How can one protein grip a surface where oily side chains, exposed backbone and charges of both signs lie side by side? It has to cover the nonpolar groups while giving partners to the polar groups it takes away from water. That is the problem at this site on a Streptomyces DNA primase/polymerase bifunctional N-terminal domain-containing protein, and the binder is a nanobody of 126 residues. All structures and binding outcomes here are computed, and none is measured.

Target sequence: MAHGTAPARKLSAVQPLEPEPGVLVHPASDRRLAVEHWLLSTEPRERHSQIRAEWNEYGVALLPLGTLFSAVRLPGALIQALAPSREPQDIDPFLEESLQGPVICDPRGSRYYALVPASVPRTWRQAVDDWRTHDVDCLGRDAYLGVPRVDAVEPRPNESYWSVPMPSAAMLCQPLQVARLIAAGAHRLAEIAEQADDMHARLRSAGVLLDPPPRPER

Starting nanobody: EVQLLESGGGLVQPGGSLRLSCAASGFTFNLYFMSWVRQAPGKGPEWVSGIFLLFNRTYYADSVQGRFTISRDNSKNTLYLQMNSLRAEDTAVYYCARDADRYSFRPGGTRDFDSRGQGTLVTVSS

The two are predicted to dock like this:
């Protein structure tokens, strides 16, 4: 059973109804179409056929950031330090619970993109500057993002996918929740590094490891 | 194993032209963002141009816009940089580089490259 599908199940909040025998109503496809139309709004109408062709041919379309949404690029290592495991079926539900908004995962799981309000690079400037010290980048008007088809909700080798799908058009991650995740991940990574340094120092003082050669100053 | 091999550098007079090539192997070429980066003597690396190979969408640093053209031939796994109207300040070692991030791009920004070649020297002098 594929447990990396939690975003799709979460997005399907409305169960099918059977008002008459054999007639089912599936509102989840309407939500996906609305999300697709909203994403297309990042570009003028004359470019929409090109963007749809990119989705159809490649499974991913290149969209500009900074008008309808921006993105916070999170290192996979930061996410993995907090998640129950390194596997998508554990990471994706963790991200959904933590951020409650759309997240794109790159093909190798090396980067996660939390979609945030377009203004975040400007309105959260001090935090964005601080985030760079943790290999976190906030991508806005000067950037583009490869956005997978809205139905790409399962991890596949060499393909980006929605780790957390957009629940409805224009629903984005709250910047405070993203900031809390970054702070928690950075703190956990620092703890891991400190524990490794302590172990290495203990082994060196016991004569198990040799001291590394000194590094020259720059 | 990723391999990138640049060629086509040389000595050229100001106003001249050169075409650089980058032969790529060991990865699925068209899935990546690829760049040309240059490093002049005594200076840090400077991003010159980049291309999303899958989309054939191209980007240029302001310093080379209108003079340089990036292109590719996916059937040959080869990236090109056509450099026209060369100036003395274009003198540098030119590297092709594969971006670690396949699906995001900030024009003119610092890049996180996971592979680059040995470079090819371009010298522009009279």

Numbering runs sequentially along each chain and follows no antibody scheme. Residues belong to the binder unless marked as the target's. The nanobody meets the target through its loops CDR1, CDR2 and CDR3. Each trial mutates the running best, initially the starting design, and is compared with it.

Trial 1. Would the nanobody bind better or worse after Leu53→Val?

Prediction: Better, and Val53 is carried forward. Neither side chain at this CDR2 position touches the target steadily. In CDR3, Arg106 gains contact with target Ala143 and loses its hydrogen bond to the backbone of target Cys138. The benefit may be indirect, as the contacts do not explain it.

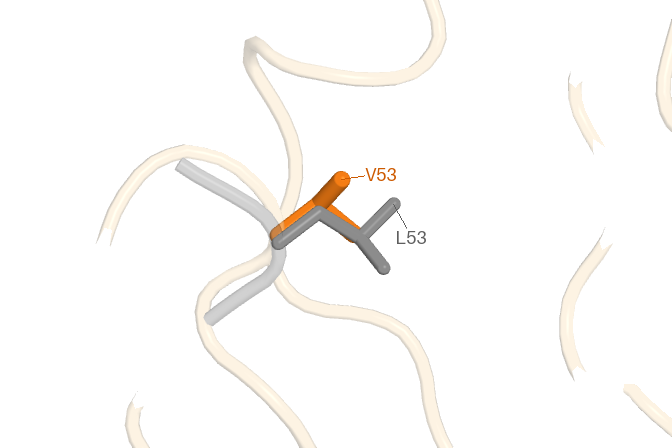
Leu53→Val, with the old side chain gray and the new one orange; target residues, blue in close-ups, are too distant to appear here. Dashes in these pictures mark polar contacts in a single prediction; the description keeps to bonds found in a majority of the models.

Trial 2. Is binding increased, decreased or unchanged by Thr28→Asn, Phe52→Ile and Ser104→Ala?

Prediction: Decreased. Position 28 has no steady contact either way, Ile52 still meets target Leu62, and Ala104 still meets target Tyr113. However, Phe55 loses target Val60 and Arg57 stops resting against target Leu62. A looser CDR2 may outweigh a new salt bridge from Asp101 to target Arg111, though no single mutation can be blamed.

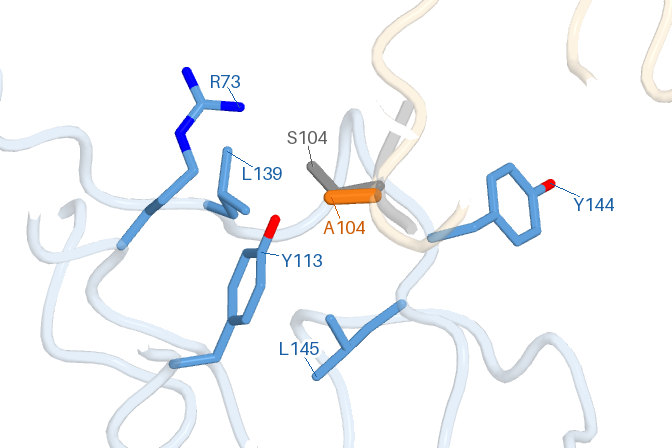
Ser104→Ala, with target Arg73, Tyr113 and Leu139.

Trial 3. Does Tyr103→Phe make the binder stick better to the target?

Prediction: No, it makes binding worse. Without its hydroxyl, this CDR3 residue keeps its backbone hydrogen bond to target Gly146, but trades packing against that glycine for contact with target Val60. Leu31 also loses target Asn158. These small shifts offer no clear cause.

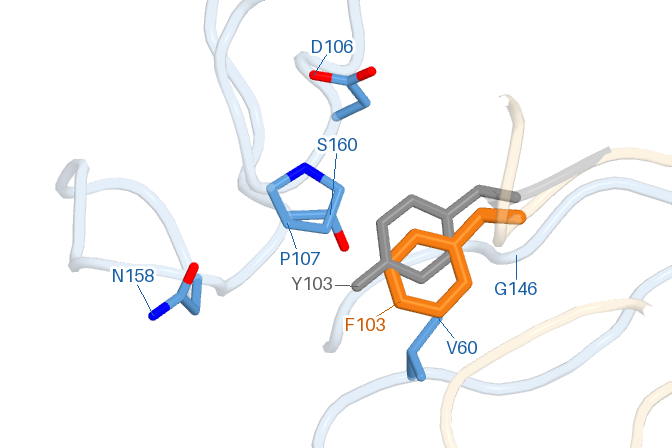
Tyr103→Phe, with target Val60, Pro107, Gly146 and Ser160.

Trial 4. Would you expect Phe55→Leu, Ala100→Glu and Phe105→Met to destabilise the complex?

Prediction: Yes, the complex is likely destabilised. Glu100 gains a salt bridge to target Arg111, and Met105 adds packing against target Tyr144. Against that, the smaller Leu55 no longer reaches target Val60, and the binder's own Arg111 approaches the like charge of target Arg132. The added contacts apparently fail to cover the costs.

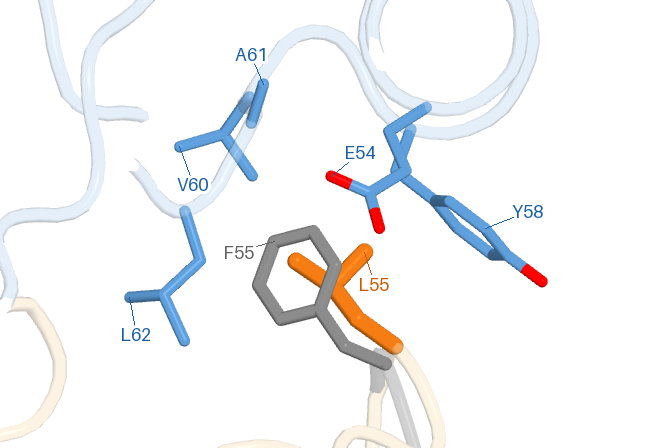
Phe55→Leu, with target Glu54, Tyr58, Val60 and Leu62.

Trial 5. Is binding enhanced in the variant with Leu31→Ile and Leu54→Trp?

Prediction: No, diminished. In CDR1, Ile31 loses the contact that leucine makes with target Asn158. In CDR2, Trp54 lies against target Tyr58 as leucine does, so its bulk finds no new partner. The loss of a salt bridge from Asp112 to target Arg111 may also contribute.

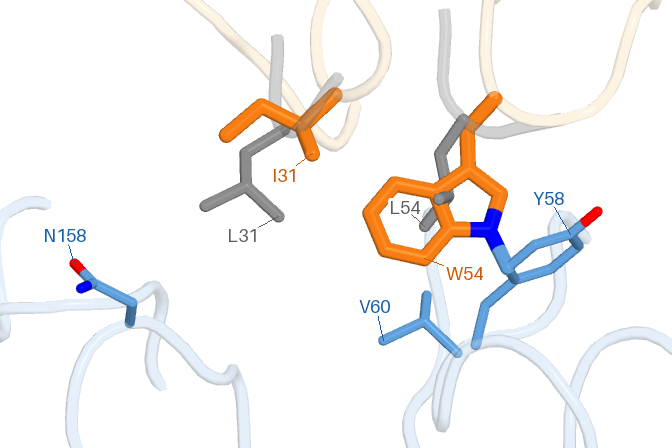
Leu54→Trp and Leu31→Ile, with target Tyr58, Val60 and Asn158.

Trial 6. What is the expected effect of Leu54→Trp with Phe105→Trp?

Prediction: They are expected to diminish binding. Trp54 adds a backbone hydrogen bond to target Tyr58, and Trp105 keeps the backbone pairing with target Tyr144. Other polar contacts appear, while Leu31 loses target Asn158 and Arg102 loses target Pro107. The larger rings may disturb the fit, but the contacts leave the reason open.

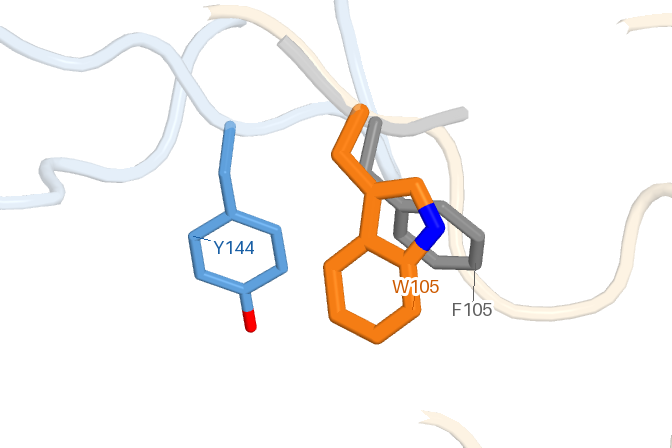
Phe105→Trp, with target Tyr144.

Trial 7. Would the nanobody bind better or worse after Phe52→Val, Phe105→Arg and Arg106→Ala?

Prediction: Far worse, apparently. The variant cannot be placed reliably on the target, so its contacts are unknown. The mutations remove the Phe52 ring that covers target Leu62, put a charge at the position paired with target Tyr144, and delete the arginine that bridges to target Asp137. Any of these could matter.

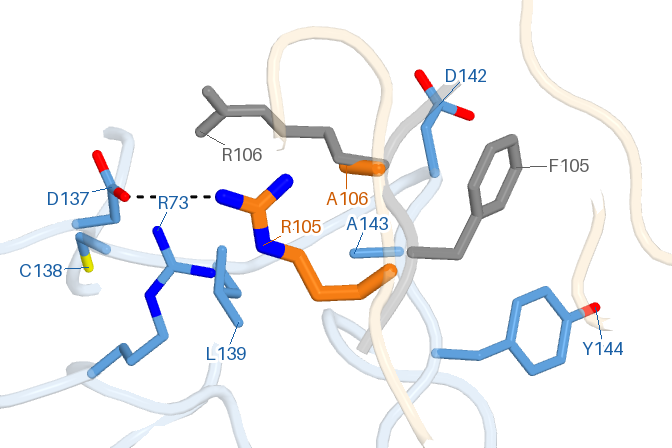
Arg106→Ala and Phe105→Arg, with target Arg73, Asp137, Ala143 and Tyr144.

Trial 8. Do Leu31→Glu and Asp101→Glu leave binding increased, decreased or unchanged?

Prediction: Increased, and both mutations join the running best. Asp101 in CDR3 has a salt bridge to target Arg73 and a hydrogen bond to target Tyr113. The longer Glu101 instead lies along target Arg73 and pairs with target Arg111, a reach that may suit this basic patch. Phe105 also settles against target Leu62 and Tyr144. Glu31 gives up target Asn158 without finding a steady partner, but the credit cannot be divided.

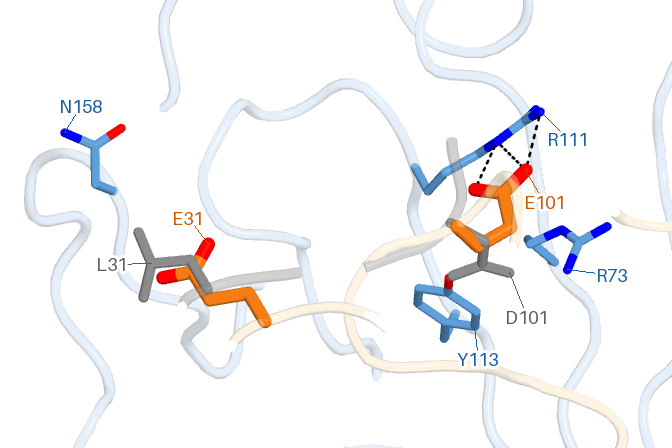
Asp101→Glu and Leu31→Glu, with target Arg73, Arg111, Tyr113 and Asn158.

Trial 9. Does Phe55→Pro help the binder hold on to the target?

Prediction: No, it makes binding worse. The phenyl ring spreads over target Glu54, Tyr58, Val60, Ala61 and Leu62, whereas proline only grazes the tyrosine. Uncovering this largely nonpolar patch is the likely cost, and proline may also constrain the loop.

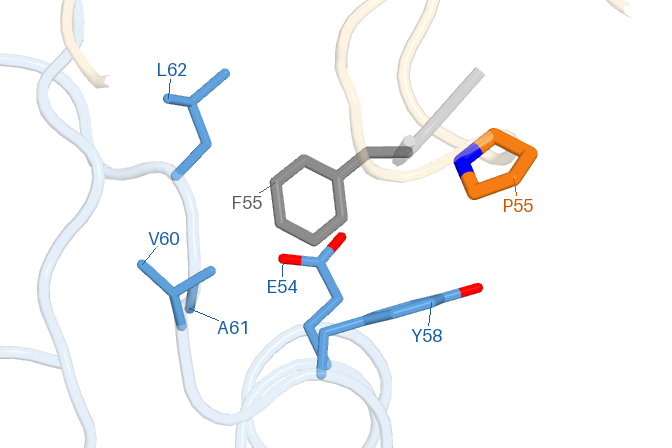
Phe55→Pro, with target Glu54, Tyr58, Val60, Ala61 and Leu62.

Trial 10. Would you expect Ser104→Met to destabilise the complex?

Prediction: Yes, the complex is likely destabilised, and severely. Serine sits against target Tyr113 and hydrogen bonds to it. Methionine keeps the packing and reaches target Leu139, but loses the hydrogen bond. This suggests a confined spot where a small polar group serves better than extra hydrophobic surface.

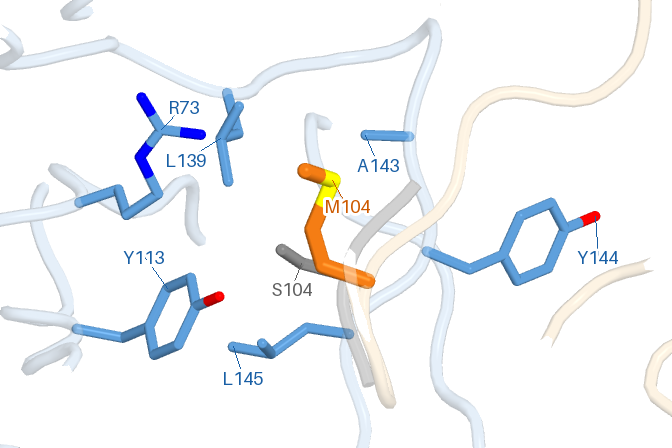
Ser104→Met, with target Arg73, Tyr113 and Leu139.

Trial 11. Is binding enhanced by Met34→Ile, Tyr103→Phe and Gly109→Ser together?

Prediction: Yes, enhanced, and all three are carried forward. Positions 34 and 109 have no lasting target contact before or after. Phe103 retains target Val60 and the backbone hydrogen bond to target Gly146, and now also packs against that glycine. Tyr103→Phe alone is unfavorable in trial 3, so either its effect depends on the surrounding sequence or its companions supply the gain, perhaps by shaping the loops.

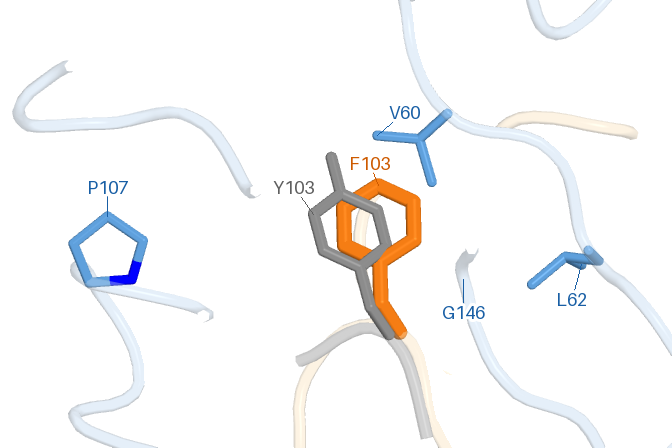
Tyr103→Phe, with target Val60, Leu62, Pro107 and Gly146.

Trial 12. What effect should Arg102→Tyr and Phe105→Leu have on binding?

Prediction: They are expected to diminish it greatly. Tyr102 relieves a like-charge approach to target Arg108 but forfeits the salt bridge to target Asp106, and Thr28 loses a hydrogen bond to target Arg108. Leu105 keeps the same partners as phenylalanine. The lost salt bridge is a plausible cause, though the trial does not isolate it.

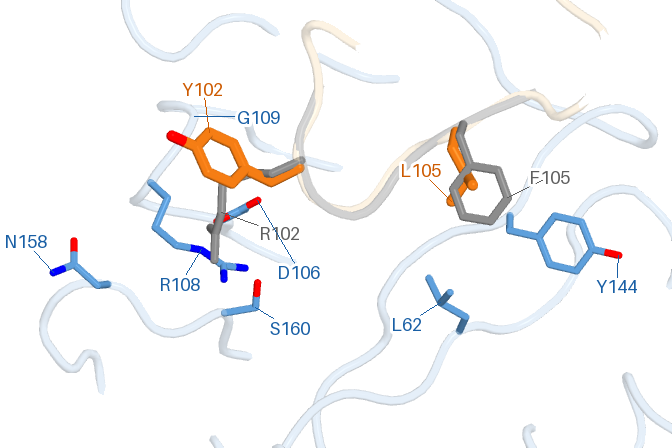
Arg102→Tyr and Phe105→Leu, with target Leu62, Asp106, Arg108 and Tyr144.

Trial 13. Would binding be better or worse after Phe55→Trp, Arg102→Trp and Phe103→Leu?

Prediction: Worse, apparently. Trp55 adds a hydrogen bond to the backbone of target Val60, while Leu103 leaves that valine for neighbours including target Tyr113 and Leu145. Yet Trp102 cannot form the salt bridge to target Asp106, and Thr28 again loses target Arg108. The new packing seems a poor exchange for these polar links.

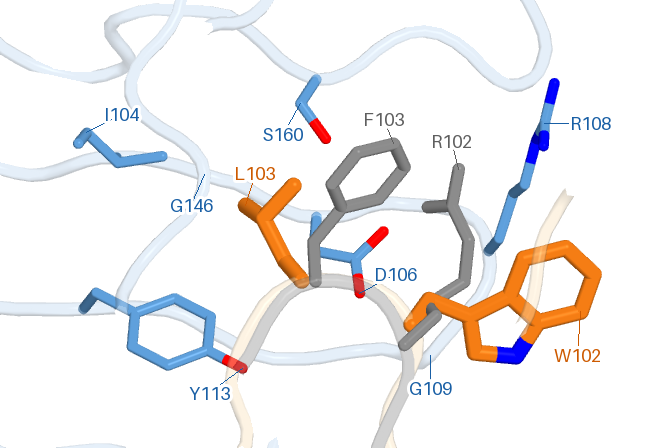
Phe103→Leu and Arg102→Trp, with target Asp106, Arg108, Tyr113 and Gly146.

Trial 14. How would you classify binding after Phe105→Ile: increased, decreased or unchanged?

Prediction: Decreased. Isoleucine preserves both the packing and the backbone hydrogen bond with target Tyr144, but no longer touches target Leu62. The shorter, branched side chain seems less able than the flat ring to span the two.

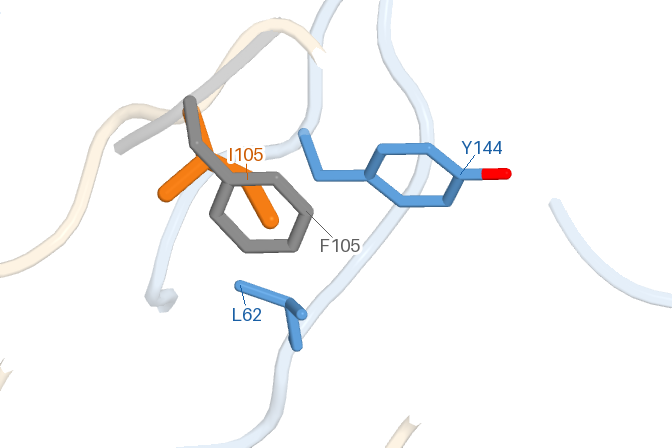
Phe105→Ile, with target Leu62 and Tyr144.

Trial 15. Do Glu31→Arg, Arg102→Val and Arg106→Lys make the binder stick better?

Prediction: No, they make binding far worse. In the running best, Glu31 now pairs with target Arg108, so Arg31 puts like charges together. Val102 loses the salt bridge to target Asp106. Lys106, although still positive, loses both the bridge to target Asp137 and the hydrogen bond to the backbone of target Cys138. The combined loss of charge pairing probably explains the large drop.

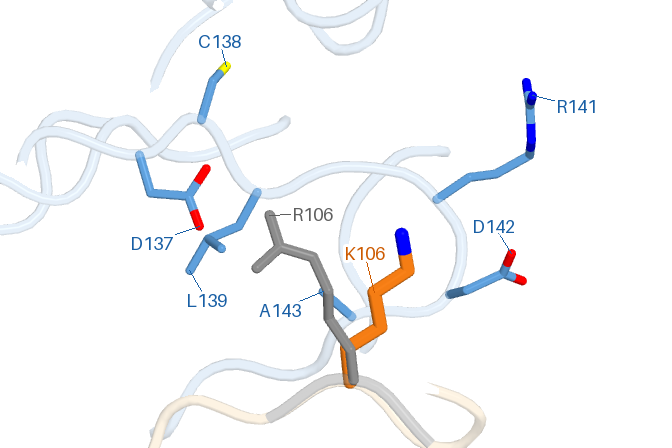
Arg106→Lys, with target Asp137, Cys138, Asp142 and Ala143.

Trial 16. Would you expect Phe55→Ile and Tyr59→Asn to destabilise the complex?

Prediction: Yes, it is likely destabilised. Ile55 keeps phenylalanine's partners and adds target Ala61, but the short Asn59 scarcely reaches target Tyr144, against which tyrosine rests. Leu54 also loses target Tyr58, Phe105 loses target Leu62, and Arg102 loses its salt bridge. The two CDR2 rings may together help seat the wider interface.

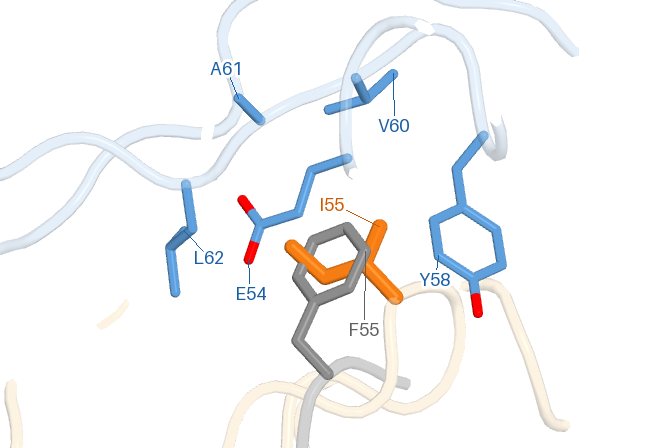
Phe55→Ile, with target Glu54, Tyr58, Ala61 and Leu62.

Trial 17. Is binding enhanced in the variant with Tyr59→Phe and Phe103→Met?

Prediction: No, essentially unaltered, so the running best stays. Phe59 still lies against target Tyr144, suggesting that the ring matters more than the hydroxyl. Met103 moves its packing from target Val60 and Gly146 to target Asp106 while keeping the backbone hydrogen bond. Both mutations may be tolerated, or their effects may cancel.

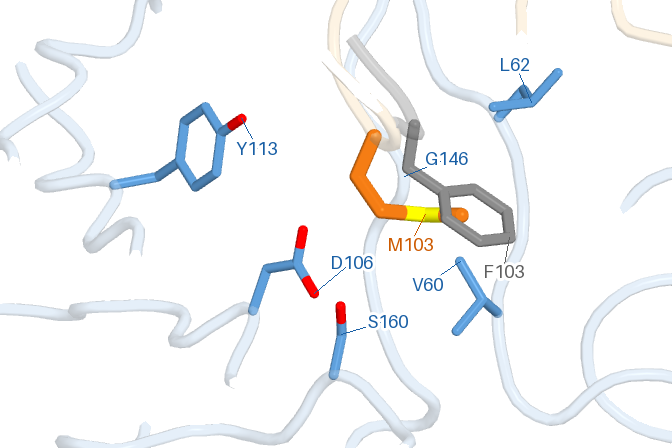
Phe103→Met, with target Val60, Asp106 and Gly146.

The best design overall comes from trial 11. It carries Leu31→Glu, Met34→Ile, Leu53→Val, Asp101→Glu, Tyr103→Phe and Gly109→Ser, has a confidently modelled interface, and is predicted to bind far better than the start.

Final nanobody: EVQLLESGGGLVQPGGSLRLSCAASGFTFNEYFISWVRQAPGKGPEWVSGIFVLFNRTYYADSVQGRFTISRDNSKNTLYLQMNSLRAEDTAVYYCARDAERFSFRPGSTRDFDSRGQGTLVTVSS

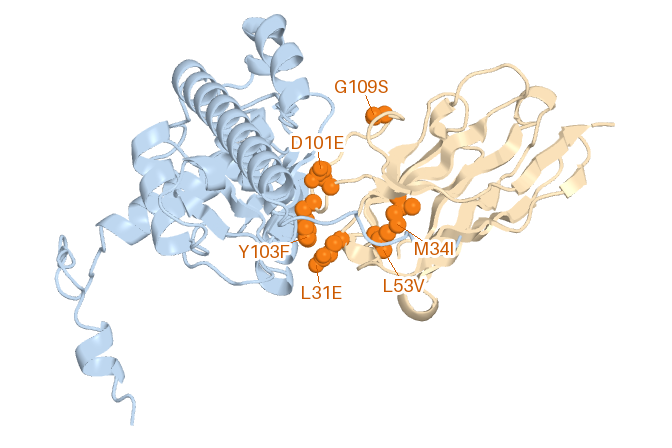
The whole final complex, with the target pale blue, the binder pale orange and the side chains that differ from the start as orange spheres.

The predictions favor an aromatic core bordered by matched charges. Phe52, Phe55 and Phe105 gather around target Leu62, while Phe105 and a ring at position 59 meet target Tyr144. Single mutations support phenylalanine at 55 and 105, and every variant replacing either fares worse. The backbones of 103 and 105 pair with target Gly146 and Tyr144, with some latitude for the side chain at 103. Between them, small, polar Ser104 suits target Tyr113.

Around this core, the favored design places Glu31 by target Arg108, Arg57 by target Glu54, Glu101 by target Arg73 and Arg111, Arg102 by target Asp106 and Arg106 by target Asp137, although none of these pairings is tested alone. The predictions argue against breaking these charge pairs, adding bulk at 104, or exchanging the phenylalanines at 52, 55 and 105 for smaller side chains, and they show no reward for introducing tryptophan just to make more contact.